Designing an antibody against Mu-like prophage protein gp16

The target is the Mu-like prophage protein gp16 from Vibrionales, or possibly one domain of it. The site of interest consists of helices and their adjoining loops, with a mixture of charged, polar and hydrophobic side chains.

Target sequence: MTLQRHTYYGLIHHGIKTLLMDRIGHFTEREYHEYLDLTTGKSTCFAMSEQELENTLDSLKSEGYLEDIKKLIPRYQTTSMQ

The binder is an antibody Fv, made of paired heavy-chain and light-chain variable domains.

Starting sequences: VH: EVQLVQSGAEVKKPGSSVKVSCKASGGTFKIDGISWVRQAPGQGLEWMGGILPIFDTPNYAQKFQGRVTITADESTSTAYMELSSLRSEDTAVYYCAREPSKLYGGDDNRYSWGQGTLVTVSS VL: NFMLTQPHSVSESPGKTVTISCTRSSGSIWSPLVYWYQQRPGSAPTTVIYRNYGRDSGVPDRFSGSIDSSSNSASLTISGLKTEDEADYYCQSTDQHQYVKVFGGGTKLTVL

None of these antibodies has been made or assayed, so every structure and binding effect is a prediction. Residues are numbered sequentially along each chain, not by an antibody scheme. Each trial is compared with the baseline, the best design so far.

1. The first trial puts phenylalanine in place of heavy-chain Ser101, in the binding loop CDR-H3, and histidine in place of light-chain Leu33, in CDR-L1. The starting antibody has no reliable placement on the target, so the old contacts are unknown. The pair is predicted to diminish binding and is dropped. The mutant cannot be placed either, leaving the cause open.

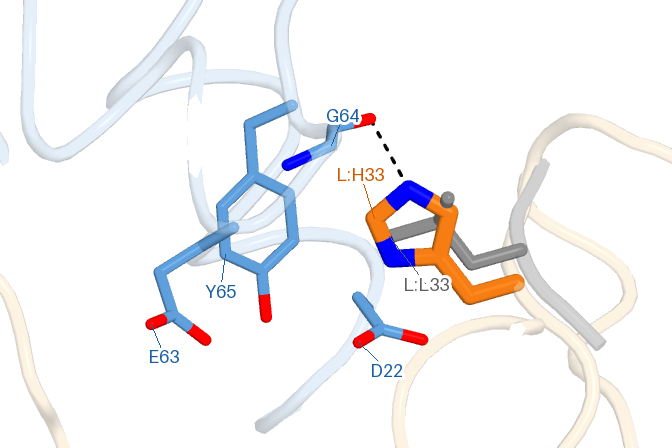
Histidine (orange) in place of light-chain Leu33 (gray), with target Asp22, Glu63, Gly64 and Tyr65 (blue). These views use one predicted model apiece and draw its polar contacts as dashes; the text goes by what most predictions agree on, which may be fewer bonds.

2. Glutamine goes in place of light-chain Tyr99 in CDR-L3, whose contacts are also unknown. The mutation is predicted to be neutral, and the baseline stands. The pose remains uncertain, but the aromatic ring seems dispensable here.

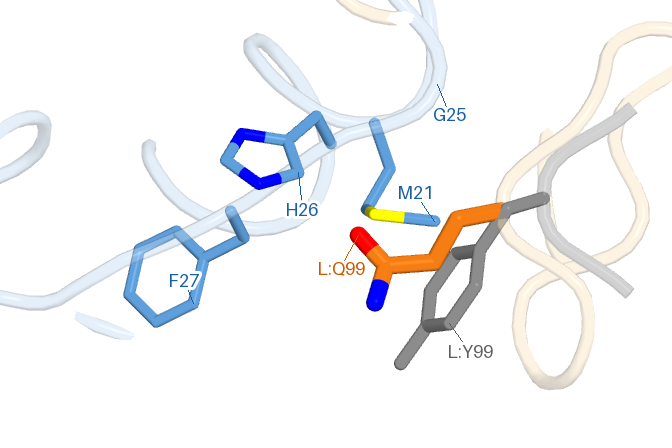
Glutamine in place of light-chain Tyr99, with target Met21, Gly25, His26 and Phe27.

3. The heavy chain receives leucine in place of Ser101, valine in place of Tyr104 and serine in place of Gly106, all in CDR-H3, while CDR-L1 receives glycine in place of light-chain Trp30. None has assignable contacts. The result is a poorer predicted binder and is set aside, with no dependable structure to explain why.

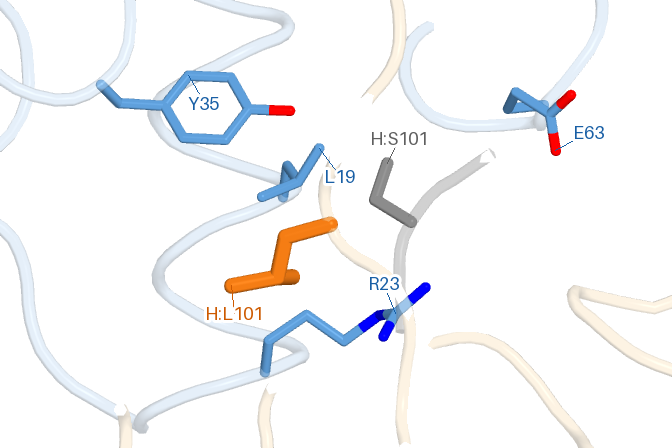
Leucine in place of heavy-chain Ser101, with target Leu19, Arg23, Tyr35 and Glu63.

4. In heavy-chain CDR-H2, isoleucine goes in place of Leu52 and serine in place of Thr57. Glutamine goes in place of both light-chain Pro32 (CDR-L1) and Tyr99. The old contacts are again unknown. The set is predicted to boost binding and becomes the baseline, now with an interpretable pose. Heavy-chain Ile52 rests against target Arg23 and Ile24, and light-chain Gln99 against target His26, while the other two new residues only graze the surface. Isoleucine plausibly suits the nonpolar patch at target Ile24, but no mutation can take sole credit, and the one tried alone, light-chain Gln99, is neutral in trial 2.

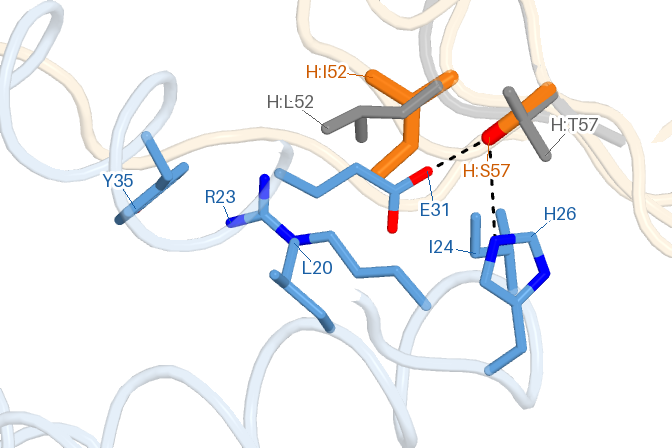
Isoleucine in place of heavy-chain Leu52 and serine in place of Thr57, with target Arg23, Ile24, His26 and Glu31.

5. This trial puts phenylalanine in place of heavy-chain Ser101, which brushes target Arg23 and Tyr35, and arginine in place of light-chain Val100 (CDR-L3), which brushes target Gly25. The calculation favors the pair, and both are kept. The ring lies more fully against the same two target residues, while the new arginine stays peripheral. A backbone hydrogen bond to target Arg23 shifts from heavy-chain Ile31 to Glu99. Aromatic packing is a tempting explanation, but added positive charge could also suit this acidic site, and the trial does not separate them.

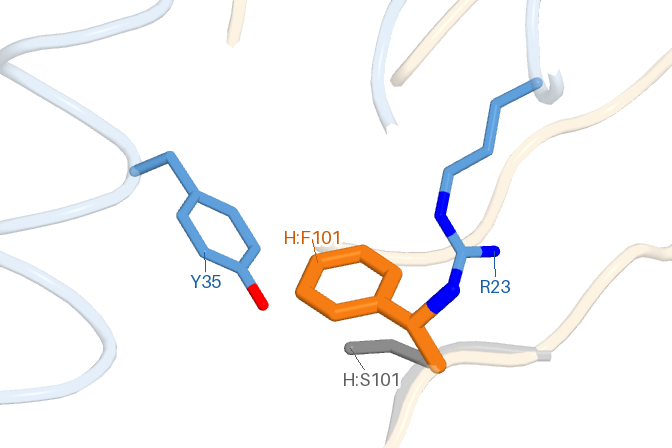
Phenylalanine in place of heavy-chain Ser101, with target Arg23 and Tyr35.

6. Threonine goes in place of light-chain Gln96, a CDR-L3 residue that only just reaches target Met21. This is predicted to be beneficial and joins the baseline. Threonine settles against the methionine, probably because a short, branched side chain with a methyl group fits it better than a flexible amide. Elsewhere, the heavy-chain Lys102 backbone gains a hydrogen bond to target Tyr35, while light-chain Arg51 and Gln99 lose their packing with target Glu63 and His26, respectively.

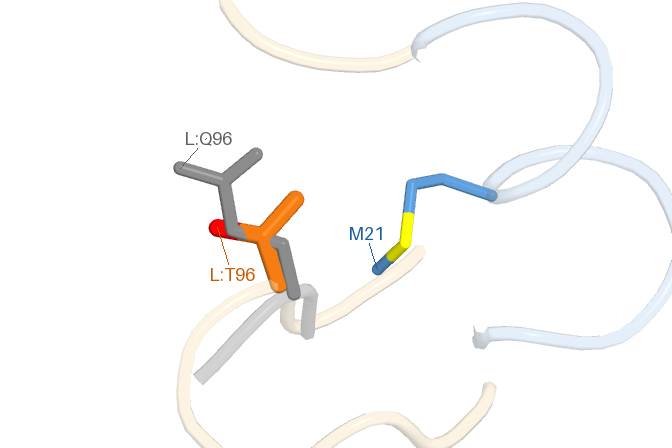
Threonine in place of light-chain Gln96, with target Met21.

7. In CDR-H1, alanine goes in place of heavy-chain Gly33, which has no consistent target contact. The mutant is a better predicted binder and becomes the baseline. The added methyl meets target Arg23, perhaps filling a small gap while stiffening the loop. The two light-chain contacts lost in trial 6 return. The gain comes despite heavy-chain Ile54 losing its packing with target Leu38, and heavy-chain Asn59 and Lys102 losing hydrogen bonds to target Gly25 and Tyr35.

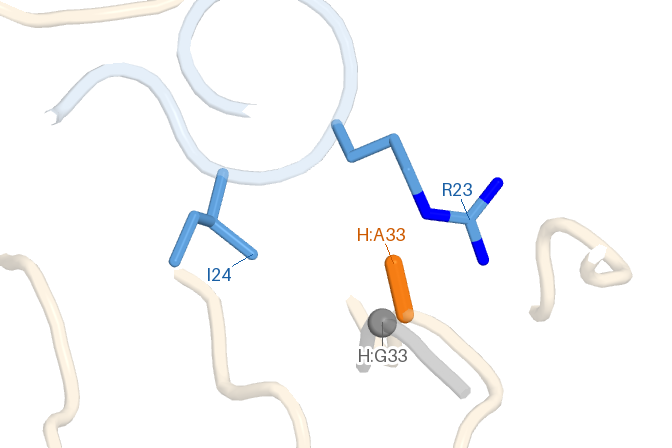
Alanine in place of heavy-chain Gly33, with target Arg23 and Ile24.

8. Histidine in place of light-chain Leu33 is now tried alone. The leucine sits against target Asp22, Gly64 and Tyr65. The mutation is predicted to diminish binding greatly and is rejected. Histidine keeps those neighbors and adds hydrogen bonds to target Asp22 and the Gly64 backbone, but light-chain Lys101 loses its bond to the target Asp22 backbone. New hydrogen bonds need not be a net gain: burying a polar ring costs hydration, and leucine's shape may simply fit better.

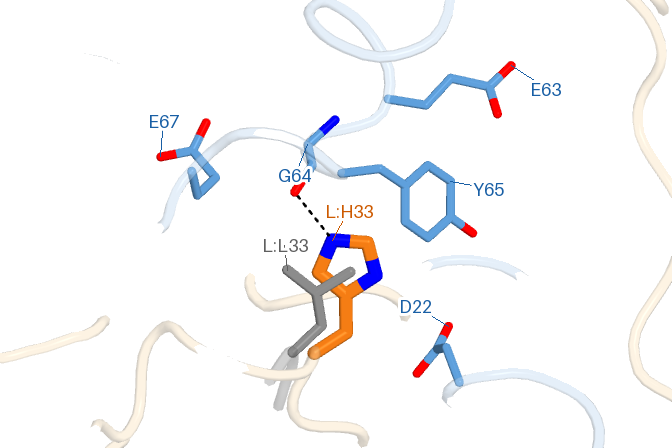
Histidine in place of light-chain Leu33, with target Asp22, Gly64 and Tyr65.

9. Tyrosine goes in place of heavy-chain Arg110, a CDR-H3 residue with no lasting target contact. The predicted effect is neutral, so the baseline holds. Tyrosine also stays clear of the target, which probably explains the tolerance. Heavy-chain Asn59 regains its bond to target Gly25, while heavy-chain Tyr104 loses its packing with target Ser59.

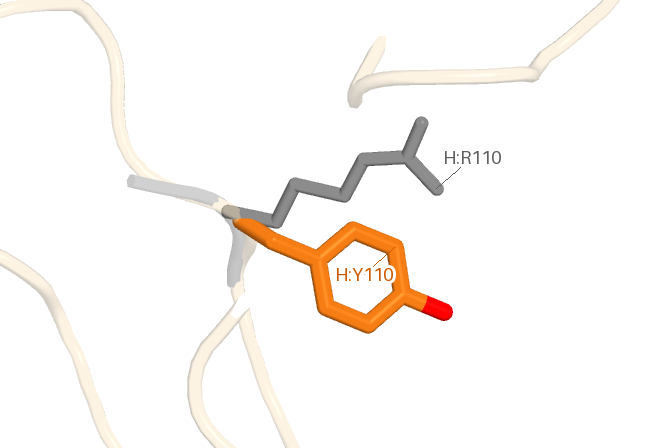
Tyrosine in place of heavy-chain Arg110, with no target residue near enough to draw.

10. Leucine in place of heavy-chain Phe55 (CDR-H2) accompanies histidine in place of light-chain Leu33. The phenylalanine spans target Glu31, Glu34 and Tyr35, and the light-chain leucine sits as in trial 8. The calculation strongly disfavors the pair, and neither is kept. Heavy-chain Leu55 gives up target Tyr35 while making a backbone hydrogen bond to target Arg30, and the histidine repeats its earlier contact changes. Histidine alone could account for the drop, so the cost of losing the phenyl ring is unknown.

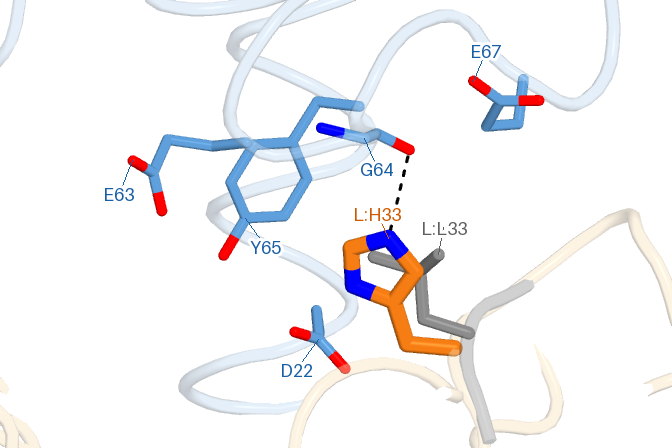
Histidine in place of light-chain Leu33, with target Asp22, Glu63, Gly64 and Tyr65.

11. The heavy chain takes serine in place of Asn59 (CDR-H2), plus tyrosine in place of Pro100 and asparagine in place of Gly105 (CDR-H3). CDR-L3 takes tyrosine in place of light-chain Lys101. In the baseline, heavy-chain Asn59 hydrogen-bonds to the target Ile24 backbone and touches target His26, the proline's backbone bonds to target Arg23, and the glycine has no regular partner. The lysine bonds to the backbones of target Asp22 and Arg23 and lies against the latter. The set is predicted to be highly deleterious and is discarded. The antibody no longer has a reliable pose, suggesting that the network around target Arg23 anchors it, though no single mutation can be blamed.

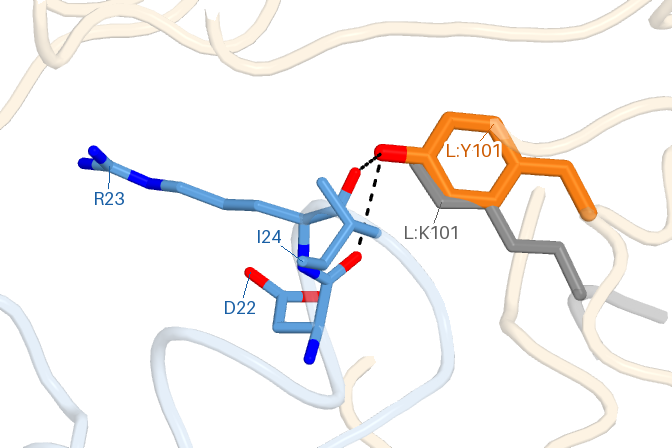
Tyrosine in place of light-chain Lys101, with target Asp22, Arg23 and Ile24.

12. Aspartate goes in place of heavy-chain Glu99 (CDR-H3), which bonds through its backbone to target Arg23 and lies near the similarly charged target Asp22. Predicted binding is essentially unchanged, and glutamate stays. Aspartate adds packing and a salt bridge with target Arg23, but the neighboring negative charge remains. The cost of stripping water from the paired charges may cancel their attraction.

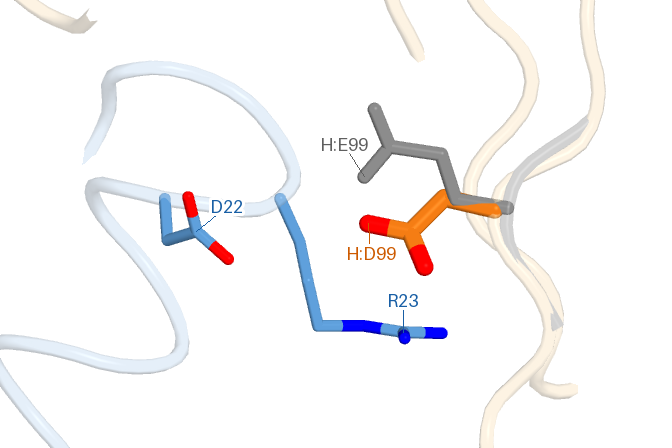
Aspartate in place of heavy-chain Glu99, with target Asp22 and Arg23.

13. The heavy chain receives valine in place of Ile51 (CDR-H2), phenylalanine in place of Leu103 and alanine in place of Tyr104 (CDR-H3), alongside lysine in place of light-chain Arg100. The leucine covers target Tyr35, Thr39, Ser59 and Leu60, and the tyrosine shares target Thr39 and Ser59. The isoleucine and arginine merely skim target Ile24 and Gly25. The combination is predicted to be neutral and is not adopted. Phenylalanine covers the same patch as leucine, alanine loses contact, and the other two remain marginal. Either the tyrosine contributes little or the other mutations make up for it.

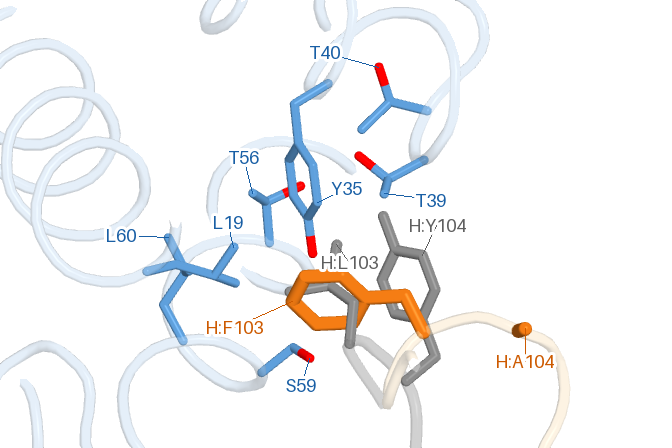
Phenylalanine in place of heavy-chain Leu103 and alanine in place of Tyr104, with target Tyr35, Thr39, Ser59 and Leu60.

14. In light-chain CDR-L1, arginine goes in place of Trp30, which leans on target Glu67, and histidine in place of Leu33, which contacts target Asp22, Gly64 and Tyr65. This is a much poorer predicted binder, and the baseline stands. The arginine only brushes target Asp68, and histidine forms the same hydrogen bonds as before. This time light-chain Lys101 keeps its bond to target Asp22, so that loss cannot explain every histidine result. A poor fit of histidine itself is the likelier common cause.

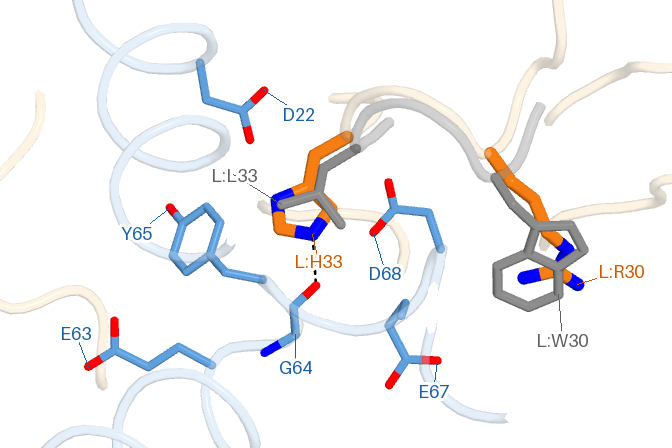
Arginine in place of light-chain Trp30 and histidine in place of Leu33, with target Asp22, Tyr65, Glu67 and Asp68.

15. Leucine goes in place of light-chain Thr94, which lies in CDR-L3 against target Met21. The mutation is predicted to be deleterious and is dropped. Leucine still meets the methionine, but light-chain Leu33 and Gln99 lose their packing with target Gly64 and His26, and light-chain Lys101 loses its bond to target Asp22. Although heavy-chain Ile54 regains target Leu38, the extra bulk probably nudges the light-chain loops out of position.

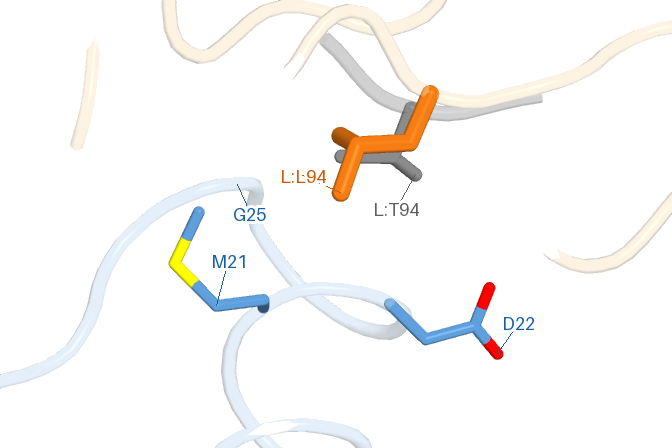
Leucine in place of light-chain Thr94, with target Met21, Asp22 and Gly25.

16. Lysine goes in place of heavy-chain Leu103, which covers target Tyr35, Thr39, Ser59 and Leu60. The calculation has no clear preference, so leucine remains. Lysine leaves that patch and only grazes target Glu63, while heavy-chain Asn59 regains its bond to target Gly25. The contacts do not explain this tolerance; the patch may matter less than its size suggests.

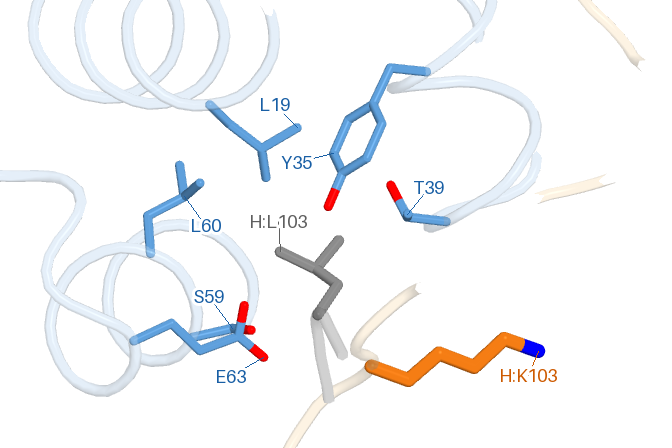
Lysine in place of heavy-chain Leu103, with target Tyr35, Thr39, Ser59, Leu60 and Glu63.

17. Serine returns in place of heavy-chain Phe101, whose ring now rests on target Tyr35 and Thr39. The reversal is predicted to be neutral, and the baseline keeps phenylalanine. Serine makes only a glancing contact with target Arg23. The ring therefore seems unnecessary in this background, so the gain in trial 5 may owe something to light-chain Arg100, or later mutations may have made the ring redundant.

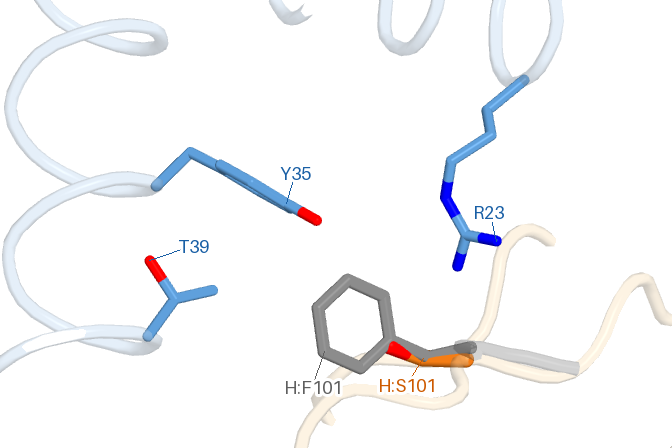
Serine in place of heavy-chain Phe101, with target Arg23, Tyr35 and Thr39.

The best design overall comes from trial 7. It carries heavy-chain Ala33, Ile52, Ser57 and Phe101, and light-chain Gln32, Thr96, Gln99 and Arg100. It is a far better predicted binder than the start, and its interface is modelled with moderate confidence.

Final sequences: VH: EVQLVQSGAEVKKPGSSVKVSCKASGGTFKIDAISWVRQAPGQGLEWMGGIIPIFDSPNYAQKFQGRVTITADESTSTAYMELSSLRSEDTAVYYCAREPFKLYGGDDNRYSWGQGTLVTVSS VL: NFMLTQPHSVSESPGKTVTISCTRSSGSIWSQLVYWYQQRPGSAPTTVIYRNYGRDSGVPDRFSGSIDSSSNSASLTISGLKTEDEADYYCQSTDTHQQRKVFGGGTKLTVL

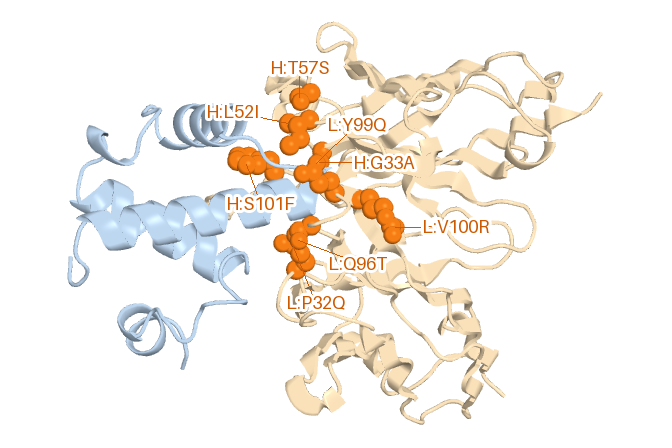
The final complex, with the target pale blue, the binder pale orange and side chains that differ from the start as orange spheres.

The predictions favor a binder that closely surrounds the target stretch from Met21 to His26. The clearest preferences are for compact side chains: alanine at heavy-chain 33 against target Arg23, and threonine at light-chain 94 and 96 against target Met21. Leucine is favored at light-chain 33, beside target Asp22 and Tyr65. Grouped mutations give weaker support to nonpolar packing by heavy-chain Ile52 and to hydrogen bonds from heavy-chain Asn59, the heavy-chain Pro100 backbone and light-chain Lys101.

Around this core, heavy-chain Phe55 lays its ring along a target helix, light-chain Tyr35 hydrogen-bonds to target Asp22, and light-chain Arg51 forms a salt bridge with target Glu63, though no trial isolates their value. Heavy-chain positions 99, 101, 103 and 110 tolerate the single mutations tried. The calculations argue against histidine at light-chain 33, a bulky leucine at light-chain 94, and replacing several of the hydrogen-bonding residues around target Arg23 at once.